# Design review: a nanobody against a Bacteroidota carrier domain-containing protein

The target was a carrier domain-containing protein from Bacteroidota, possibly a single domain of it. Its site was mostly helical, with a patch of nonpolar side chains bordered by acidic ones.

Target sequence: MNENKFIEDFATIFDDTEASELTMDTQFKNLEEWSSLAALGLLAVMEEEYDAELSSKDIEKSETIQDIYNIIKG

Starting nanobody: QLQLVESGGGLVQAGGSLRLSCTASGSTYAMGWFRQGPGKEREFVASILIRSGSTYYADSVKGRFTISRDNAKNTLYLQMNSLKSEDTAVYYCAAIPFSGGKITVDHWGKGTRVTVSS

A model of the two together, with the target as the first chain:
Amino acid sequence: MNENKFIEDFATIFDDTEASELTMDTQFKNLEEWSSLAALGLLAVMEEEYDAELSSKDIEKSETIQDIYNIIKG
Amino acid sequence: QLQLVESGGGLVQAGGSLRLSCTASGSTYAMGWFRQGPGKEREFVASILIRSGSTYYADSVKGRFTISRDNAKNTLYLQMNSLKSEDTAVYYCAAIPFSGGKITVDHWGKGTRVTVSS
């Protein structure tokens, strides 16, 4: 799994936030565009792009993009 | 481009039941229900992933609300049982588009009002 591609896929959740603004250390819940709709989008993107069934609790306990990455790769 | 039309809201007594519907004009990866009570922020209620069928619920509605979908009609349902006055809100349908658009674009319906009287 490519970290650069993961960042790009993560960024598709947002309209105004670009992949160039994000890193694996980004605390995604602090992003201005983060919302309950963004959380639904994250679940959808992870299922579609990585065939990963991310839970609401997984998102709740995660702080950084790295945290999500670790969940879906494992 | 994606249009969402909610219906089924109304006045109901506490302990009663109501079923909300939402019809989407196009394909979606996921759909969900959110609500906004008087003087409150919009909050998550329930969602469903279209491919897997996985469902998610806010703790405040677990065991009382059931989300489901009719794939043939592209229609999302929320069956609300054992309603409480705290469930009084405008209920909004939301969707994540299927075909490549950004998902943070405003994909909300106009809402349907649910009033639970005691």

All structures and effects on binding here were a structure prediction model's estimates, and none was measured. Residues are numbered sequentially along each chain, without an antibody numbering scheme.

At the start, binder Ile96 lay against target Leu37, Leu40 and Gly41, while binder Leu49 and Tyr56 covered target Leu43. Binder Arg51 and Ser52 met target Glu47 at one edge, and binder Lys102 and Thr104 met target Asp15 at another. Each step was built on and compared with the parent, the best design up to that point.

## The helical face around target Leu40 and Leu43

Step 1 put glutamine in place of Ser47, glutamine in place of Ile96 and tyrosine in place of Thr104, and the variant showed poorer predicted binding. In the parent, Ser47 grazed target Leu40, Ile96 covered the nonpolar patch and Thr104 rested on target Asp15. The variant could not be placed reliably. A polar amide facing leucines was a plausible liability, but no single swap could be blamed.

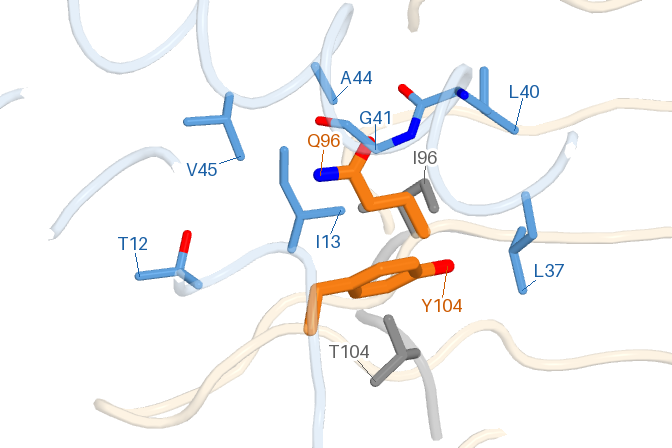
Glutamine in place of Ile96 and tyrosine in place of Thor104, laid onto the parent's pose near target Ile13, Leu37 and Leu40, with old side chains gray, new ones orange and target residues blue. In every panel, a dashed line is a polar contact in that particular model; the text counts only contacts that most of the models share.

With lysine in place of Leu49 in step 2, predicted binding fell. The leucine had sat against target Leu43 and Glu47, and the lysine variant gave no dependable arrangement. Although lysine could in principle pair with the glutamate, the result suggested that nonpolar packing mattered more here.

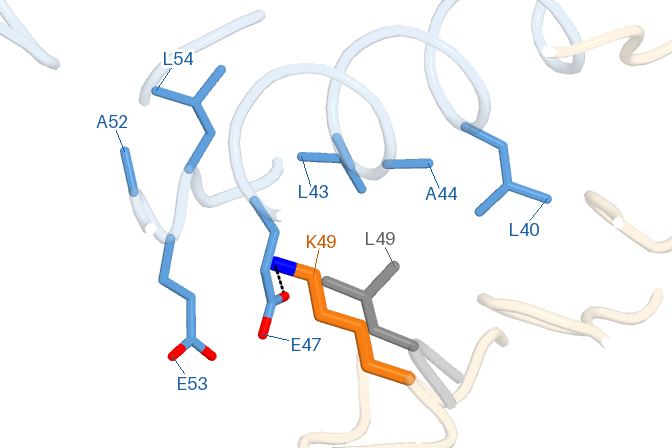
Lysine in place of Leu49, beside target Leu40, Leu43, Ala44 and Glu47.

The step 3 variant, with histidine in place of Tyr56, was expected to bind about as well as the parent. Tyrosine had leaned on target Leu43 and hydrogen-bonded to the backbone of target Leu54. Histidine kept the packing and bonded to target Ser56 instead, apparently a fair exchange, even though binder Arg51 lost its bond to the backbone of target Glu47.

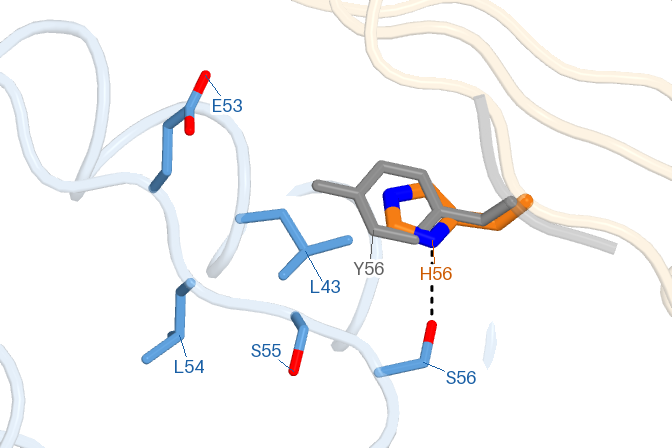
Histidine in place of Tyr56, near target Leu43, Leu54 and Ser56.

Step 4 tried alanine in place of Tyr56, and predicted binding was essentially unchanged. Alanine gave up the ring's packing and hydrogen bond and only brushed target Ser56. The ring therefore seemed dispensable in this pose, though the starting design remained the parent.

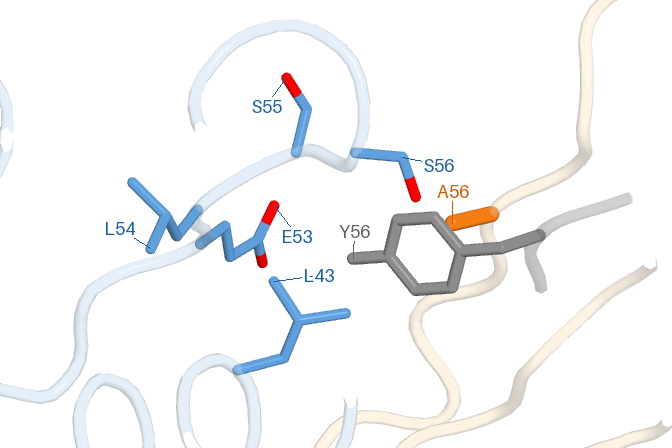
Alanine in place of Tyr56, near target Leu43, Leu54 and Ser56.

## The acidic edges at target Glu47 and Asp15

With serine in place of Arg51, phenylalanine in place of Ile96 and valine in place of Thr104 in step 5, modelled binding stayed level. Serine hydrogen-bonded to target Glu47 but lacked arginine's salt bridge to target Asp51. Phenylalanine lay on target Leu37 and Leu40, and valine let go of target Asp15. The pose shifted, bringing binder Phe44 onto target Ser36 where binder Phe34 had been. Gains and losses may have cancelled.

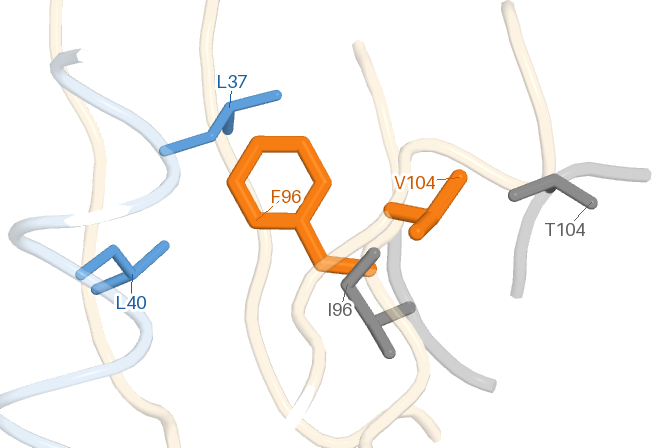
Phenylalanine in place of Ile96 and valine in place of Thr104, with the old binder laid onto the new pose by target Leu37 and Leu40.

Step 6 combined proline in place of Gly32, histidine in place of Arg51 and glycine in place of Ser52, and was predicted to match the parent. Proline lost a glancing contact with target Leu40. Histidine lost the salt bridge and only skimmed target Glu47, while glycine still bonded to that glutamate through its backbone. The pose moved again, and new packing, including binder Leu49 on target Leu40, may have offset the polar losses.

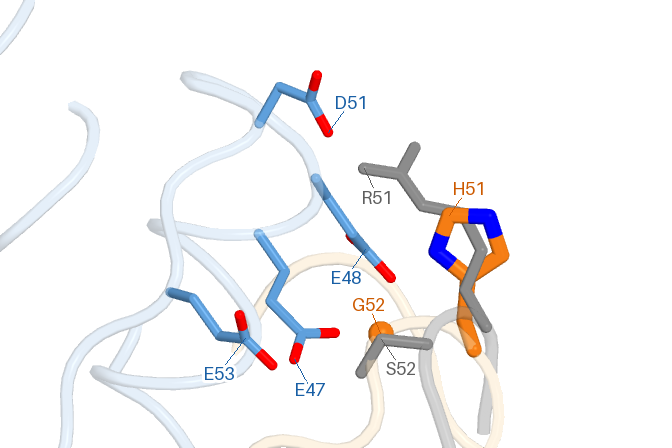
Histidine in place of Arg51 and glycine in place of Ser52, near target Glu47, Glu48, Asp51 and Glu53.

In step 7, serine in place of Thr104 showed no real change in predicted binding. Threonine's packing against target Asp15 gave way to faint contact with target Thr12 and Asp15, so its methyl group probably contributed little.

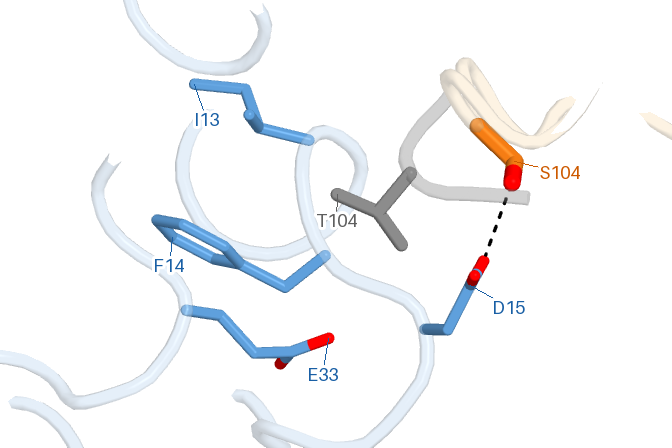
Serine in place of Thr104, near target Ile13, Phe14 and Asp15.

With glycine in place of Arg51 in step 8, computed binding dropped. Arginine had engaged target Glu47 and Asp51, and the variant found no convincing placement. Serine and histidine had been tolerated here, but only alongside other swaps. Either those companions had compensated for the missing arginine, or glycine made the loop too flexible.

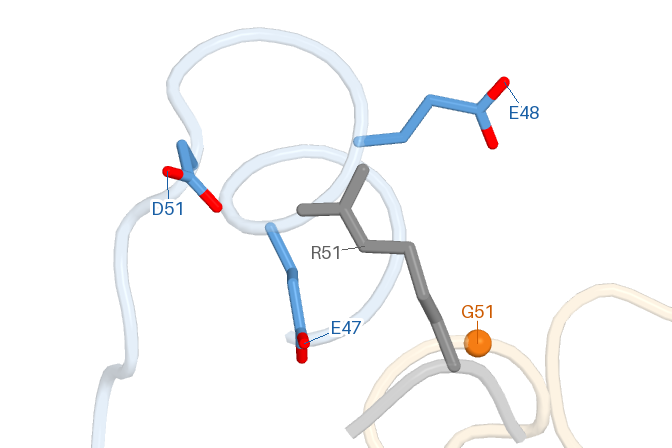
Glycine in place of Arg51, near target Glu47, Glu48 and Asp51.

## The binder's CDR3 loop

The step 9 variant, with phenylalanine in place of Ile96 alone, was expected to bind more tightly than the parent. Isoleucine had spanned target Leu37, Leu40 and Gly41, whereas the ring settled on target Leu40 and the pose shifted. Binder Leu49 moved from target Glu47 onto Leu40, and binder Phe44 and Tyr56 reached target Ser36, while binder Ala30 and Phe34 lost their contacts. The larger nonpolar side chain appeared to seat the nanobody better on the helix. This variant became the parent.

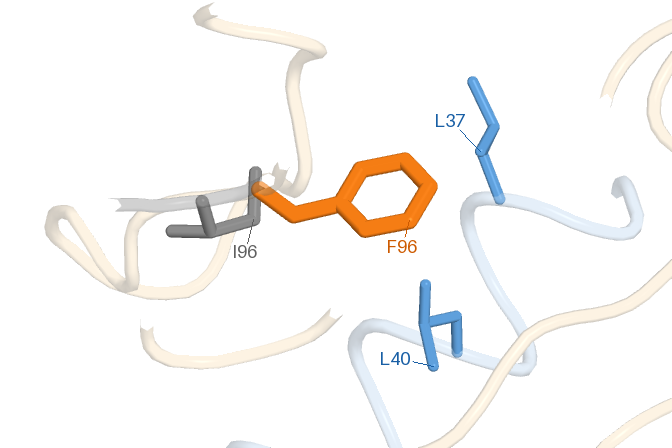
Phenylalanine in place of Ile96, with the old binder laid onto the new pose by target Leu37 and Leu40.

With glutamate in place of Ser99 in step 10, predicted binding held steady. Neither side chain made lasting contact with the target, which probably explained why an added negative charge was tolerated against this acidic protein.

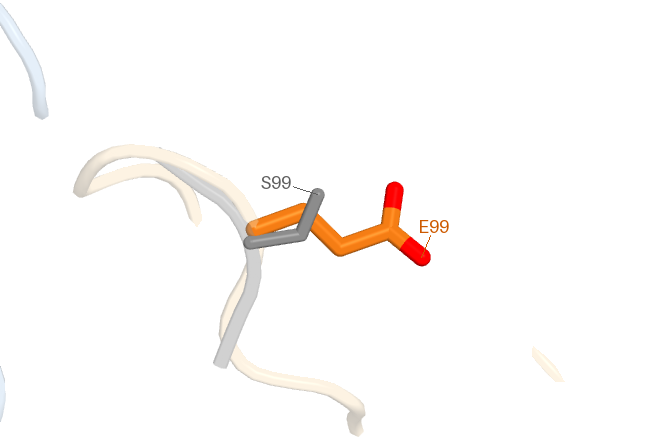
Glutamate in place of Ser99, with no target residue close enough to draw.

Step 11 put glutamate in place of Pro97, and the variant was predicted to bind more tightly than the parent. Neither residue held a contact with the target, so direct interactions did not explain the gain. Elsewhere, binder Tyr56 gained packing against target Leu43 and binder Ile103 against target Ala44, while binder Lys102 lost a backbone hydrogen bond with target Thr12. Removing proline's backbone constraint may have let the loop settle differently. The swap was carried forward.

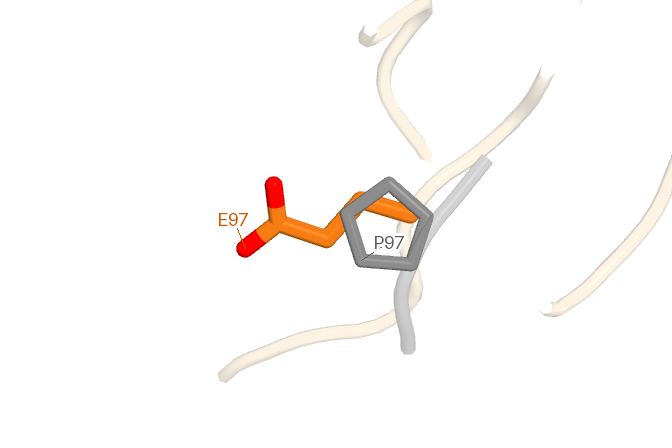
Glutamate in place of Pro97, with no target residue within drawing range.

Step 12 brought tyrosine in place of Phe96, phenylalanine in place of Lys102 and leucine in place of Ile103, and showed poorer modelled binding. Tyrosine kept the parent's contacts with target Leu37 and Leu40. The new phenylalanine spread over target Ile13, Phe14 and Asp15 but gave up lysine's salt bridge to that aspartate. Leucine retained target Leu40 and Gly41 but lost Ala44. The missing charge pair was a plausible cause, although none of these swaps was tested alone.

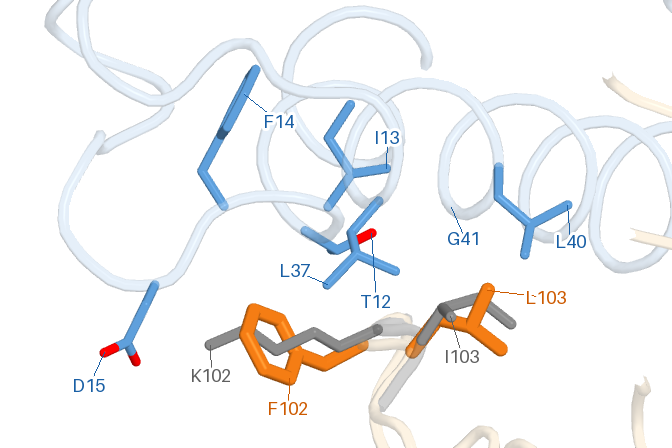
Phenylalanine in place of Lys102 and leucine in place of Ile103, near target Ile13, Phe14, Asp15, Leu40 and Gly41.

With glutamate in place of Ser99 again in step 13, now on the parent carrying Glu97, predicted binding stayed level. The position still made no persistent target contact, and serine was retained.

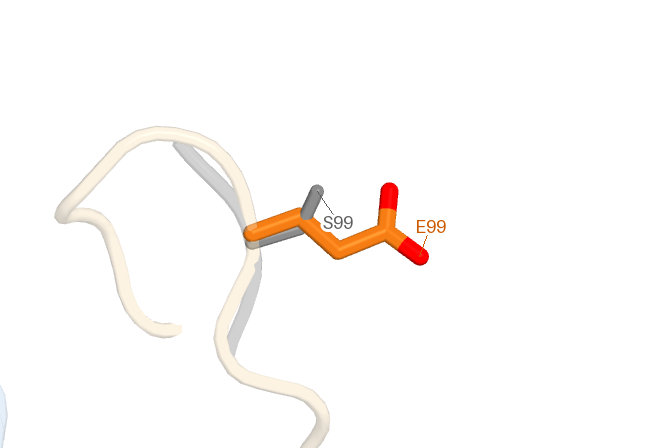
Glutamate in place of Ser99, again with no target residue near enough to draw.

## CDR2 and CDR3 along the target's helix

The step 14 variant, with threonine in place of Ser52, was expected to bind less tightly than the parent. Both residues hydrogen-bonded to target Glu47, but serine rested against target Glu53, whereas threonine pressed on Glu47 itself. Since glycine had been tolerated in an earlier combination, the difficulty may have been fitting a branched side chain beside these acids.

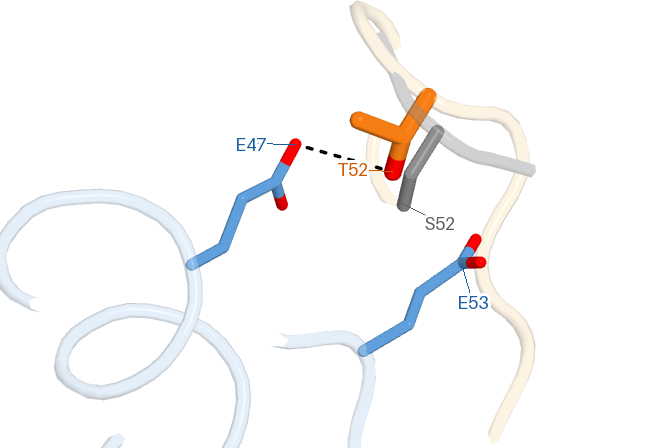
Threonine in place of Ser52, near target Glu47 and Glu53.

In step 15, arginine in place of Phe98 showed about the same predicted binding. Arginine kept the ring's contacts with target Ala44 and Glu48, lost target Val45 and added a salt bridge to Glu48. Binder Ser54 gained a hydrogen bond to target Glu47, and binder Gly101 and Lys102 gained backbone bonds with target Thr12. Against that, binder Tyr29 lost its bond to target Glu48, and binder Arg51 lost its packing and salt bridge with target Glu47. The trade looked even, and the parent stood.

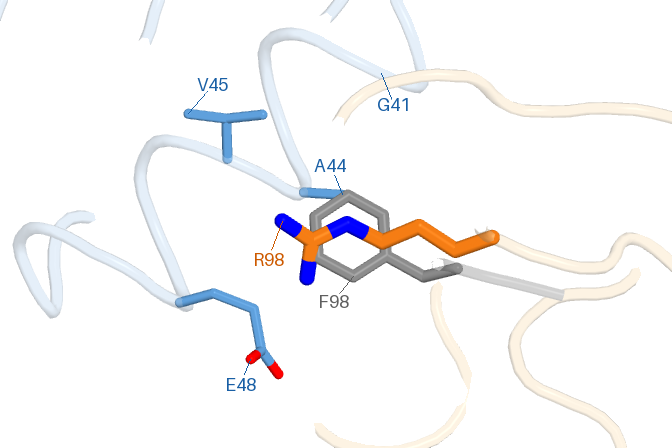
Arginine in place of Phe98, near target Gly41, Ala44, Val45 and Glu48.

With alanine in place of Ser54 in step 16, computed binding remained level. Serine had only skirted target Glu47, Glu53 and Leu54, and alanine grazed the last of these. Binder Thr55 lost its backbone hydrogen bond to target Ser56 at no evident cost.

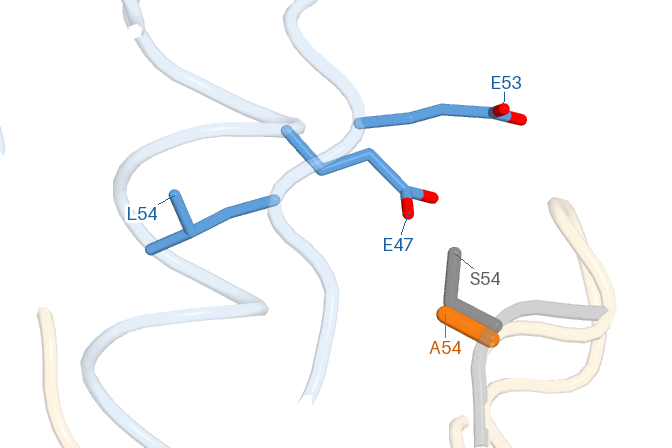
Alanine in place of Ser54, near target Glu47, Glu53 and Leu54.

Step 17 joined tryptophan in place of Ile50, serine in place of Thr55 and arginine in place of Phe98, and was predicted to bind more tightly than the parent. Binder position 50 had no stable target contact before or after, and serine lost threonine's backbone bond to target Ser56. Arginine lay against target Ala44 and Glu48, this time without the salt bridge. Much of the rearrangement from step 15 recurred, and binder Leu49 also reached target Ala44. Arginine alone had been neutral, so the gain presumably needed one or both of the other swaps, perhaps through loop shape. All three were carried forward.

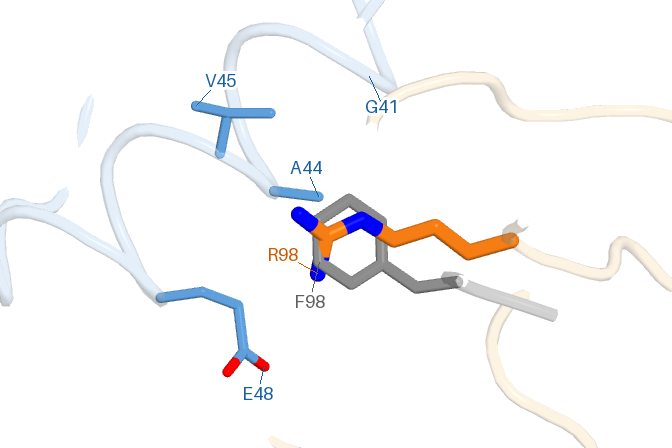
Arginine in place of Phe98, beside target Ala44, Val45 and Glu48.

Step 18 put glycine in place of Ser54, glycine in place of Phe96 and serine in place of Thr104, and the variant showed far poorer predicted binding. In this parent, Ser54 hydrogen-bonded to target Glu47 and Glu53, Phe96 covered target Leu37 and Leu40, and Thr104 just reached target Leu37. No trustworthy pose emerged for the variant. Stripping the ring from the nonpolar patch was the likeliest cause, but the lost hydrogen bonds could also have mattered, and the swaps were not separated.

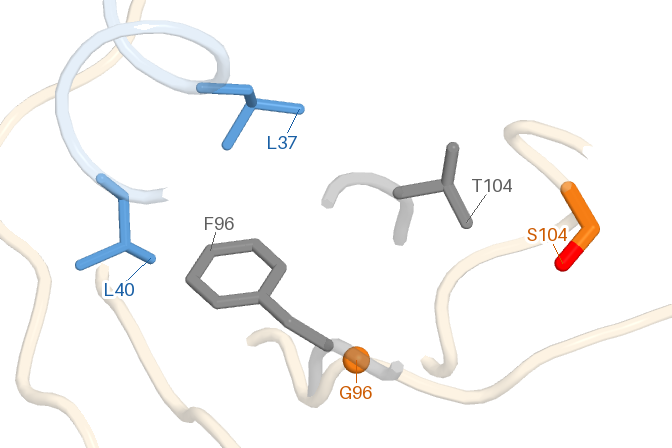
Glycine in place of Phe96 and serine in place of Thr104, laid onto the parent's pose near target Leu37 and Leu40.

## The whole interface

The best design came from step 17: QLQLVESGGGLVQAGGSLRLSCTASGSTYAMGWFRQGPGKEREFVASILWRSGSSYYADSVKGRFTISRDNAKNTLYLQMNSLKSEDTAVYYCAAFERSGGKITVDHWGKGTRVTVSS

It carried tryptophan in place of Ile50, serine in place of Thr55, phenylalanine in place of Ile96, glutamate in place of Pro97 and arginine in place of Phe98. Its predicted binding was far better than that of the starting nanobody, though confidence in the modelled interface was only moderate.

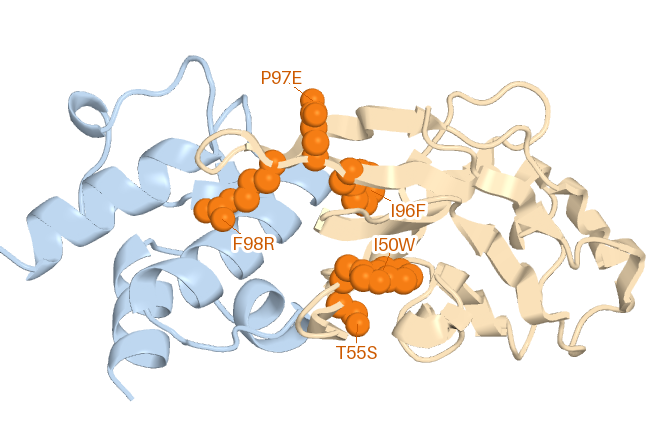
The final complex, with the target pale blue, the binder pale orange and side chains that differ from the start as orange spheres.

The predictions favored nonpolar cover for the target's helical face from Leu37 to Ala44, supplied chiefly by binder Leu49, Phe96 and Ile103. Single swaps supported phenylalanine over isoleucine at binder position 96 and leucine over lysine at 49. Binder Phe44 and Tyr56 extended the contact to target Ser36, and the tyrosine's tolerance of replacement was tested only in the starting pose.

Around that core, the favored design met the target's acids with basic or small hydrogen-bonding side chains. Binder Arg51, Lys62 and Lys102 paired with target Glu48, Glu60 and Asp15 respectively, while binder Ser52 and Ser54 bonded to target Glu47. Residues outside direct contact also deserved keeping: binder Glu97 improved predicted binding by itself, and binder Trp50 belonged to a favorable set with Ser55 and Arg98.

The predictions argued against lysine at binder position 49, glycine at 51 and threonine at 52. With less certainty, because the evidence came from combined swaps, they also discouraged glutamine or glycine at binder position 96 and trading the salt bridge of binder Lys102 for aromatic packing.